The target was an NAD(P)-binding domain-containing protein from Streptococcus equinus.

Target sequence: MANISIFGKGNMAQALKARYEEAGNTVTLIGHEADALLGEIVILAVPYPAVDDILSKYASALNGKIVVDITNPLDFNTLCQL

Starting nanobody, numbered sequentially rather than by an antibody scheme: QVQLQESGGGLVQAGGSLRLSCAASGRTFSIRSMAWFRQTPGKEREFVAAIRRSDGRTLYADSVKGRLTISRGNAKNTVSLQMNVLKPDDTAVYYCAAIELRGFRNNDYWGQGTQVTVSS

A model of the two together, with the target as the first chain:
Amino acid sequence: MANISIFGKGNMAQALKARYEEAGNTVTLIGHEADALLGEIVILAVPYPAVDDILSKYASALNGKIVVDITNPLDFNTLCQL
Amino acid sequence: QVQLQESGGGLVQAGGSLRLSCAASGRTFSIRSMAWFRQTPGKEREFVAAIRRSDGRTLYADSVKGRLTISRGNAKNTVSLQMNVLKPDDTAVYYCAAIELRGFRNNDYWGQGTQVTVSS
Repeated sequence: MANISIFGKGNMAQALKARYEEAGNTVTLIGHEADALLGEIVILAVPYPAVDDILSKYASALNGKIVVDITNPLDFNTLCQL
Repeated sequence: QVQLQESGGGLVQAGGSLRLSCAASGRTFSIRSMAWFRQTPGKEREFVAAIRRSDGRTLYADSVKGRLTISRGNAKNTVSLQMNVLKPDDTAVYYCAAIELRGFRNNDYWGQGTQVTVSS
């Protein structure tokens, strides 16, 4: 059981939320919330150009977190094992 | 390790300008972006601006668009923050950050901060 935050609100983010909640995890979708409390695992379910924007804008909140970019095949393998 | 050194802070009257600089040293090859944050006592650090290392793409907080400009400095691994039309609300400690994502762990490096004080 883990606290998972997912950046993105599209179909992929919704599908990942449902999958990880079925597995017994707590999942929160992140939109434009300024002070959202992030879980220990953060999934970037956003278009590739937005990845660096999120890493930069939310650097303080992401510090020390496990970050998974779903567009990276190596990160996808990690995501499947959560 | 990456070490960050900010400079250029100080006291300025409202409407004035300051230019902050940040130099990164050490193992800088894996830095993806450099950014400026600011913090007032009792509040969380606030994002100000970022610049992506690979292509120079910039990103700004809505509160500073049109007044603050991040750019690459002339020296290697240096960024600047040009601050124009300063307001008392811009008073804060300004922190330089270097953003690194190595493996699956987000590793960010932070400077010690430089004080900017804007008087009425």

All structures and binding outcomes were computed, and none was measured.

For the S33→L/F104→I variant, predicted affinity fell relative to the parent sequence, here the starting nanobody. The mutations added a hydrophobic side chain to CDR1 and removed an aromatic ring from CDR3. Neither sequence could be placed reliably on the target, so contacts did not explain the decline.

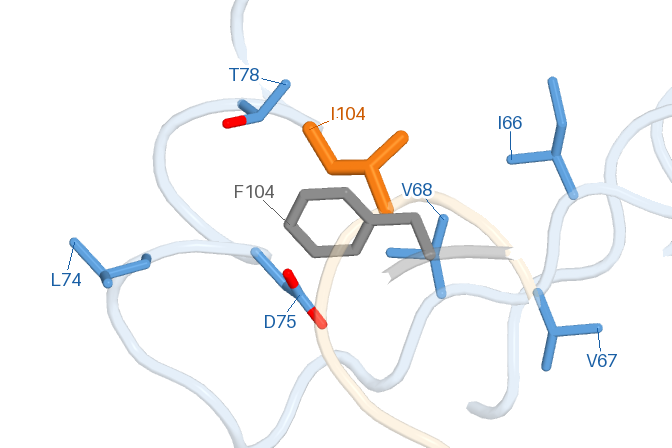
F104→I near target I66, V68, D75 and T78, with the old side chain gray, the new one orange and target residues blue. These views use one predicted model apiece and draw its polar contacts as dashes; only those that persist from model to model count as bonds in the text.

Versus the parent sequence, the S33→L/N106→L variant was predicted to be the weaker binder. Leucines replaced small polar residues in CDR1 and CDR3, and the binding mode remained undefined.

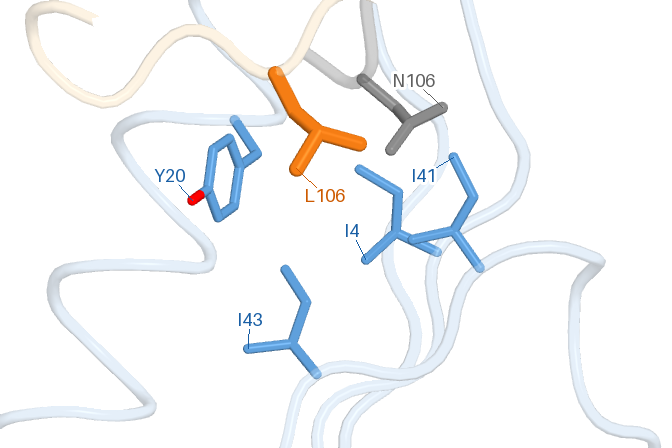
N106→L with target I4, Y20, I41 and I43, the parent superimposed on the variant's pose.

Following R52→Y and R57→N, the nanobody was expected to bind less tightly. CDR2 lost two positive charges, but without a dependable model of either complex the loss could not be traced to a contact.

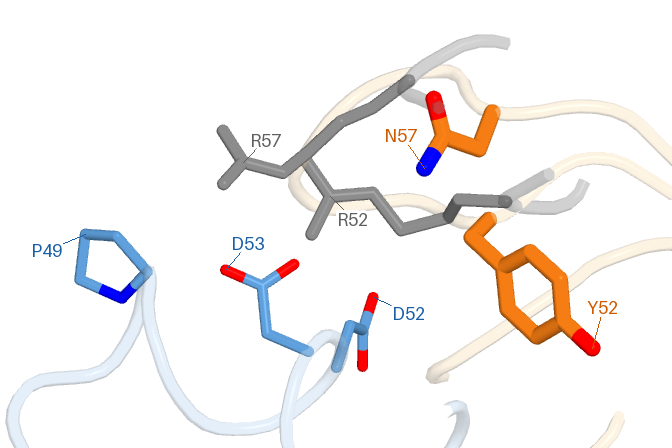
R52→Y and R57→N near target P49, D52 and D53.

With F104→I and D108→S, predicted binding improved greatly, and this variant became the parent sequence. A well-defined complex appeared. In CDR3, I104 lay against target I66, V68, D75 and T78 and formed a main-chain hydrogen bond with target V67, a strand residue. Binder S108 rested on target A59 and hydrogen-bonded to its backbone, while its own backbone bonded to target N63. Isoleucine favors extended conformations, and serine can donate a hydrogen bond where a charged aspartate cannot, so either mutation could have helped. Neither was tested alone, and F104→I had been part of a weaker variant alongside S33→L.

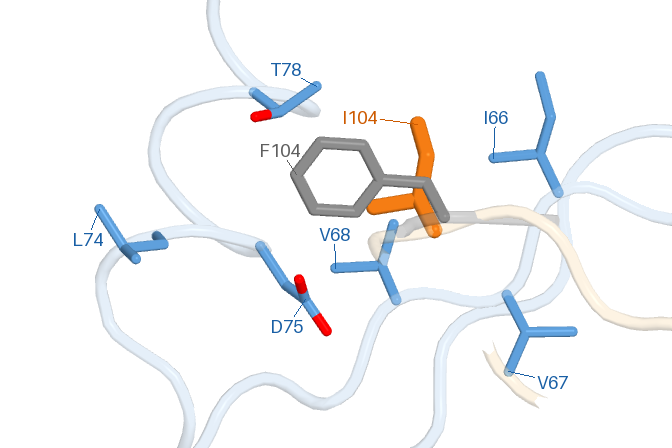
F104→I among target I66, V67, V68, L74, D75 and T78.

For the L59→V variant, predicted affinity stayed about level with that of the parent sequence, which was retained. Both side chains at this CDR2 position contacted target D53, suggesting that the shorter one sufficed.

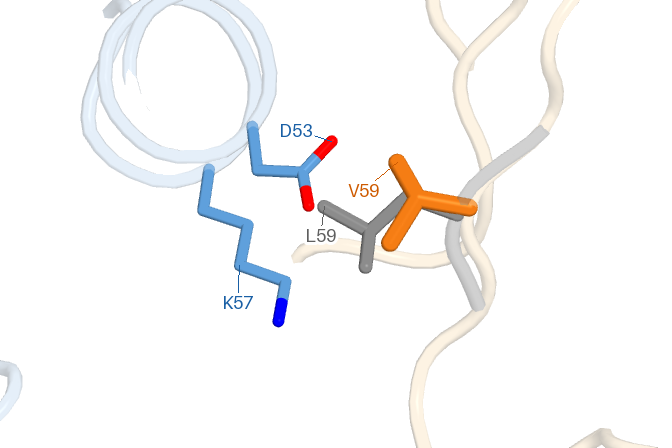
L59→V beside target D53 and K57.

Versus the parent sequence, the R105→V/S108→K variant was modelled as a far weaker binder, with no reliable placement. In CDR3, R105 had only grazed target G64, K65 and I66, whereas S108 had bonded to target A59 and N63. A long lysine may not have fitted the serine's site, although the valine could also have contributed.

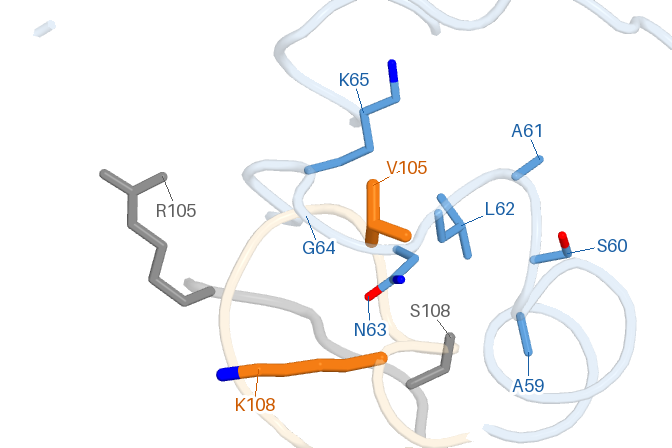
R105→V and S108→K overlaid on the parent's pose, along target A59 to K65.

Following L59→W and N107→G, the nanobody was predicted to bind much less tightly. Binder L59 had contacted target D53, and N107 in CDR3 had brushed target N63 and G64, but the variant's orientation was uncertain. Crowding by tryptophan and loop flexibility from glycine were both plausible causes.

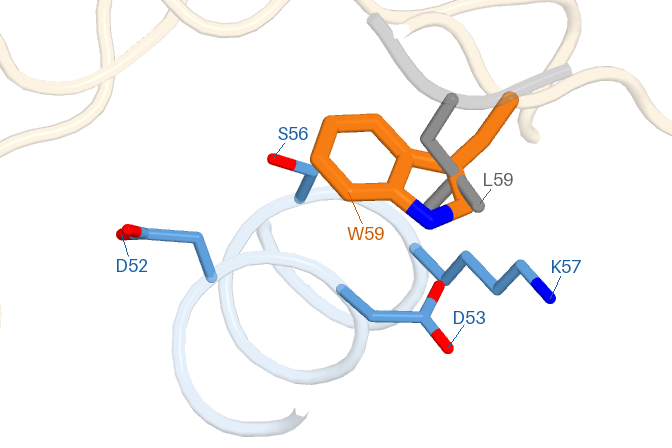
L59→W near target D52, D53, S56 and K57.

With R57→P, computed binding weakened sharply, and the complex was no longer well defined. The mutation removed a salt bridge between CDR2 and D53 on a target helix. Proline could not replace that charge and may also have distorted the loop.

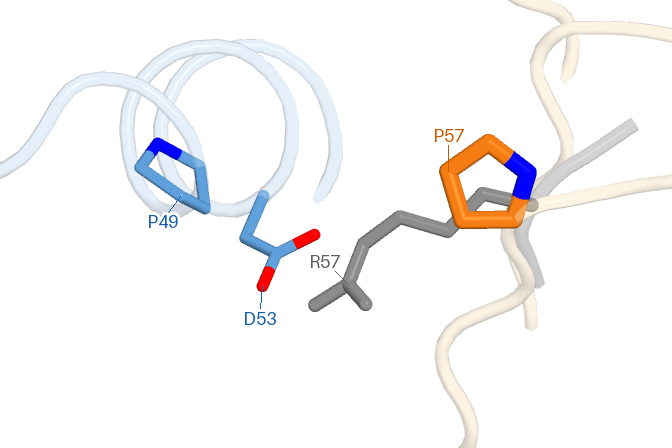
R57→P overlaid on the parent's pose, near target P49 and D53.

For the G103→H variant, predicted affinity fell steeply. The CDR3 glycine had made marginal contact with target D75. Histidine reached target L74, but binder I104 lost its packing against target V68 and D75, as did binder S108 against target A59. Accommodating the ring apparently shifted the loop away from more valuable contacts.

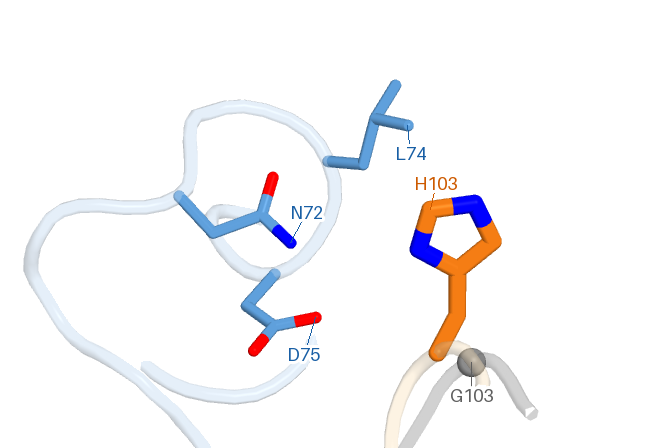
G103→H near target N72, L74 and D75.

Versus the parent sequence, the R32→V variant was predicted to be much the weaker binder. In CDR1, R32 had formed a salt bridge with target D52 and lain against target L55. Valine offered neither the charge nor the reach, which probably explained why no dependable binding mode remained.

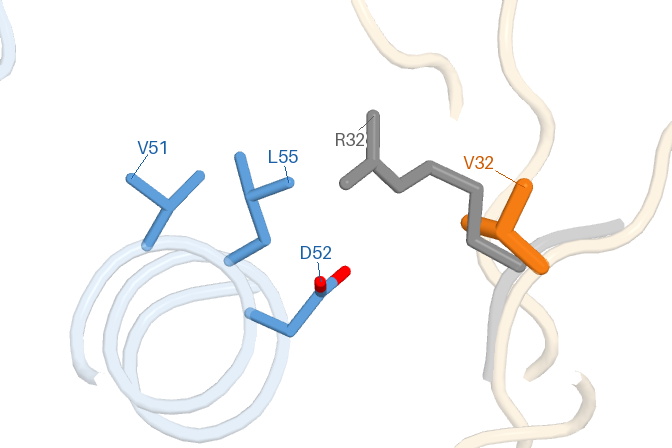
R32→V overlaid on the parent's pose, near target V51, D52 and L55.

Following R32→Y and I99→L, the nanobody was expected to bind far less tightly and could not be placed with confidence. The charge facing target D52 was again removed, while the CDR3 side chain touching target L55, S56 and A59 changed shape. Loss of the arginine may have been enough, leaving the effect of leucine unknown.

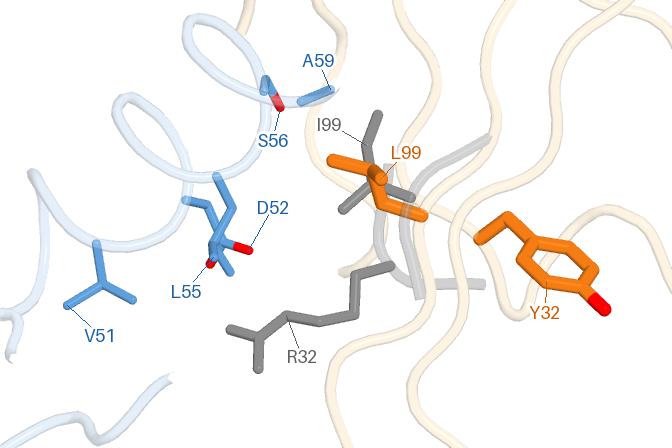
R32→Y and I99→L overlaid on the parent's pose, near target D52, L55, S56 and A59.

With N107→D, predicted binding weakened. Aspartate kept the same glancing contact with target N63 and G64, but the neighboring binder residue S108 no longer packed against target A59. The added charge may have disturbed this end of CDR3.

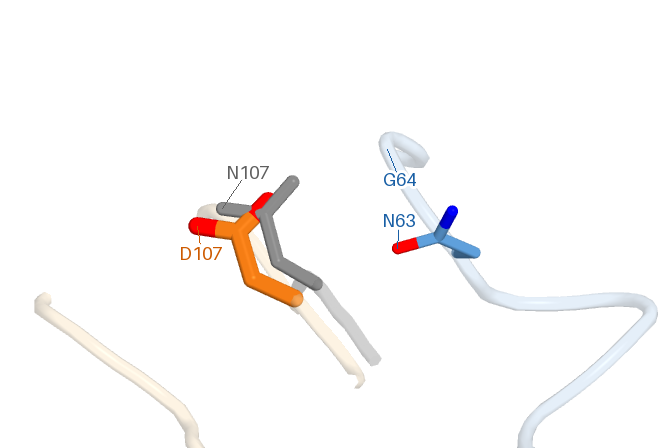
N107→D beside target N63 and G64.

For the N106→D variant, computed affinity dropped markedly, and the binding mode became uncertain. In CDR3, N106 had sat against target L62 and V67, with main-chain hydrogen bonds to target G64 and K65. Burying a carboxylate among those hydrophobic side chains was probably costly.

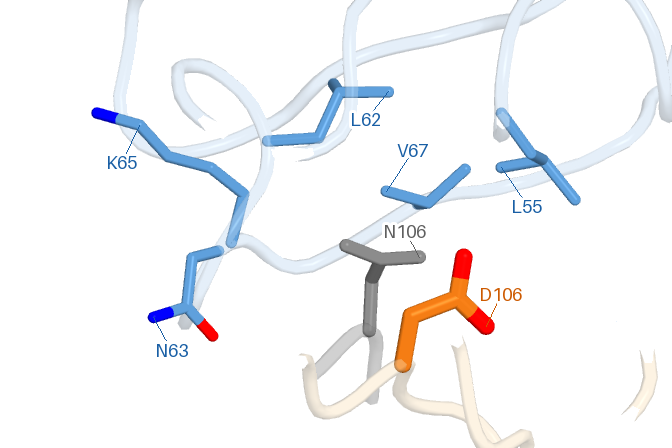
N106→D overlaid on the parent's pose, near target L55, L62, K65 and V67.

Versus the parent sequence, the N106→L variant was predicted to be the stronger binder, and it was carried forward. Leucine preserved the main-chain bonds and the contacts with target L62 and V67, and also reached target L55. A better match to this hydrophobic patch seemed to outweigh the loss of contacts between binder I99 and target S56 and between binder I104 and target V68.

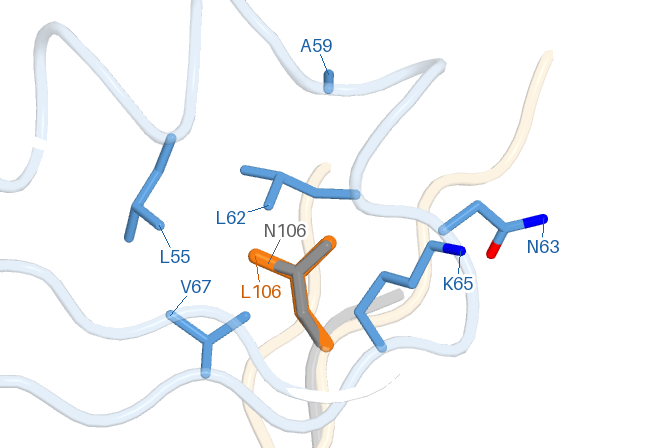
N106→L among target L55, A59, L62 and V67.

Following L101→G, the nanobody was predicted to bind much less tightly, with no trustworthy pose. L101 in CDR3 had only skimmed target L55, so direct contact did not account for so large an effect. Glycine may have loosened the loop's conformation.

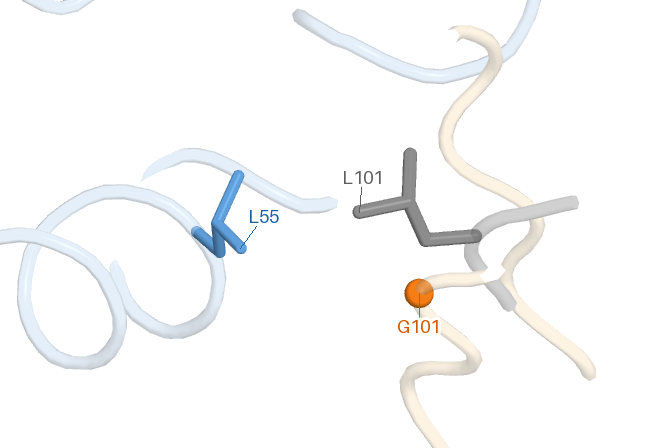
L101→G near target L55.

With S33→L, modelled binding improved, and the mutation joined the parent sequence. The CDR1 serine had scarcely reached target D52 and S56, whereas leucine settled against target D52 and L55, presumably filling space along the helix. Binder R52 lost its packing against target D52, though a salt bridge linked them. S33→L had appeared in two weaker variants of the starting nanobody, suggesting that its benefit depended on a CDR3 that already engaged the target.

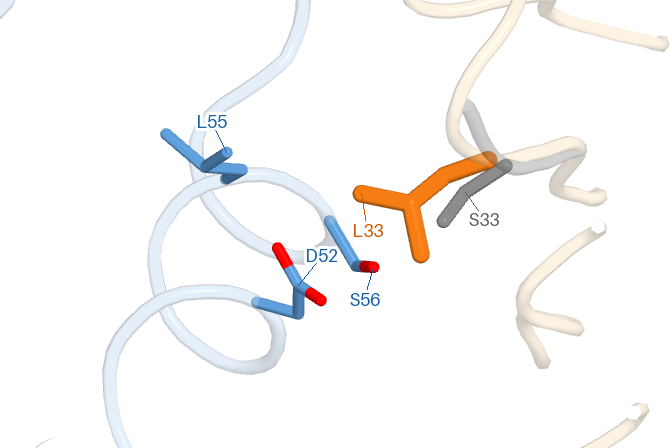
S33→L beside target D52, L55 and S56.

For the F29→S variant, predicted affinity was essentially unchanged, and the mutation was not kept. Neither residue at this CDR1 position made persistent contact with the target.

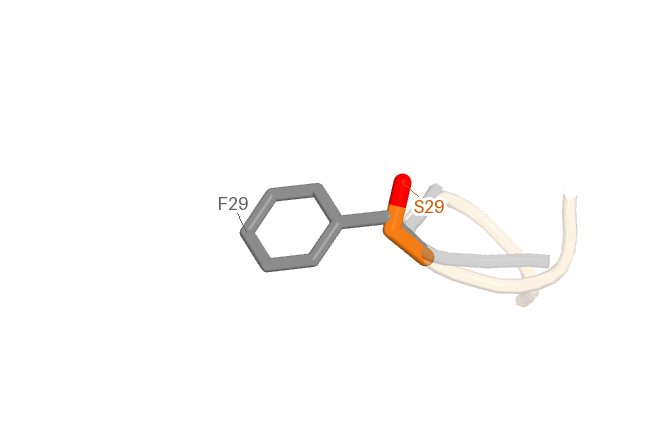
F29→S, with no target residue close enough to draw.

Versus the parent sequence, the F29→S/G103→N variant was predicted to be about as good a binder and was not adopted. Binder position 29 stayed out of contact, position 103 exchanged a light touch on target D75 for one on target T78, and binder I104 gained contact with target L82. Glycine therefore appeared dispensable at 103 in this background, despite the earlier result with the bulkier histidine.

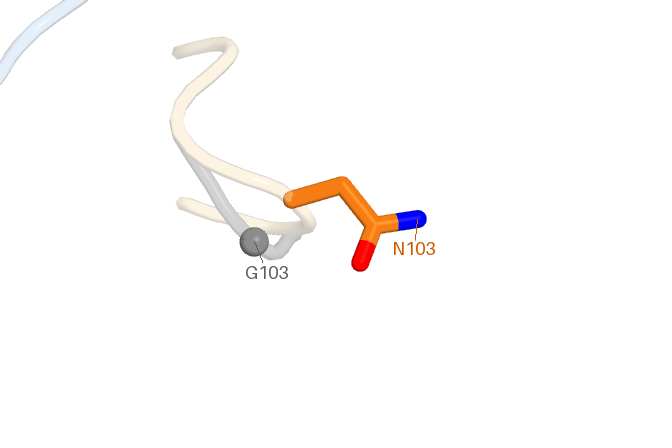
G103→N, with no target residue near enough to be shown.

Following D55→G, the nanobody was expected to bind about as tightly as the parent sequence, which was retained. Neither residue at this CDR2 position engaged the target steadily. Binder R52 gained a hydrogen bond to target Y48, and binder R57 one to the backbone of target P49, while binder L59 and L106 lost contact with target K57 and L55, respectively. These changes may have offset each other.

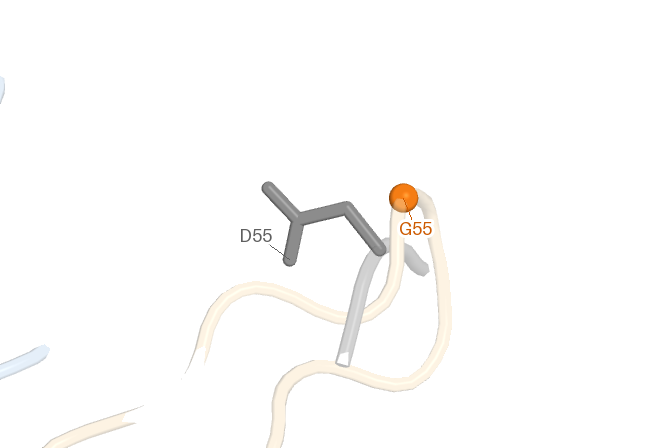
D55→G, with no target residue within drawing distance.

The best design combined S33→L, F104→I, N106→L and D108→S. It had a confidently modelled interface and was predicted to bind far better than the starting nanobody.

Final sequence: QVQLQESGGGLVQAGGSLRLSCAASGRTFSIRLMAWFRQTPGKEREFVAAIRRSDGRTLYADSVKGRLTISRGNAKNTVSLQMNVLKPDDTAVYYCAAIELRGIRLNSYWGQGTQVTVSS

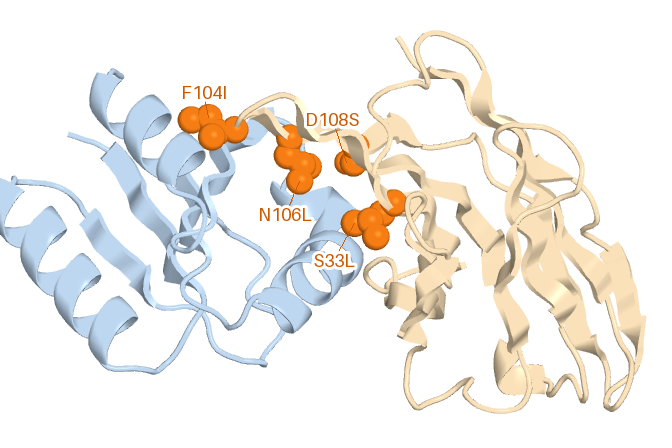
The whole final complex, with the target pale blue, the binder pale orange and the side chains that differ from the start as orange spheres.

Overall, the predictions favored a CDR3 whose backbone paired with target G64, K65 and V67. Its preferred side chains were an aliphatic I104 against target I66, D75 and T78, a hydrophobic L106 in the patch formed by target L55, L62 and V67, and a small hydrogen-bonding S108 at target A59, although I104 and S108 were supported only as a pair. Along the target's acidic helix, the favored design placed binder R32 and R52 opposite target D52 and binder R57 opposite target D53, with aliphatic residues at binder positions 33 and 59 alongside. Binder I99 and the framework aromatics F37, F47 and W110 together covered target S56, K57, A59 and S60, though none was varied alone.

The predictions disfavored replacing binder R32 or R57 with the uncharged residues tried, as well as aspartate at 106 or 107, histidine at 103 and glycine at 101. Large side chains at binder positions 59 and 108 were also suspect, but were examined only in double mutants. The mutations at binder positions 29 and 55, which lay outside the interface, made little predicted difference.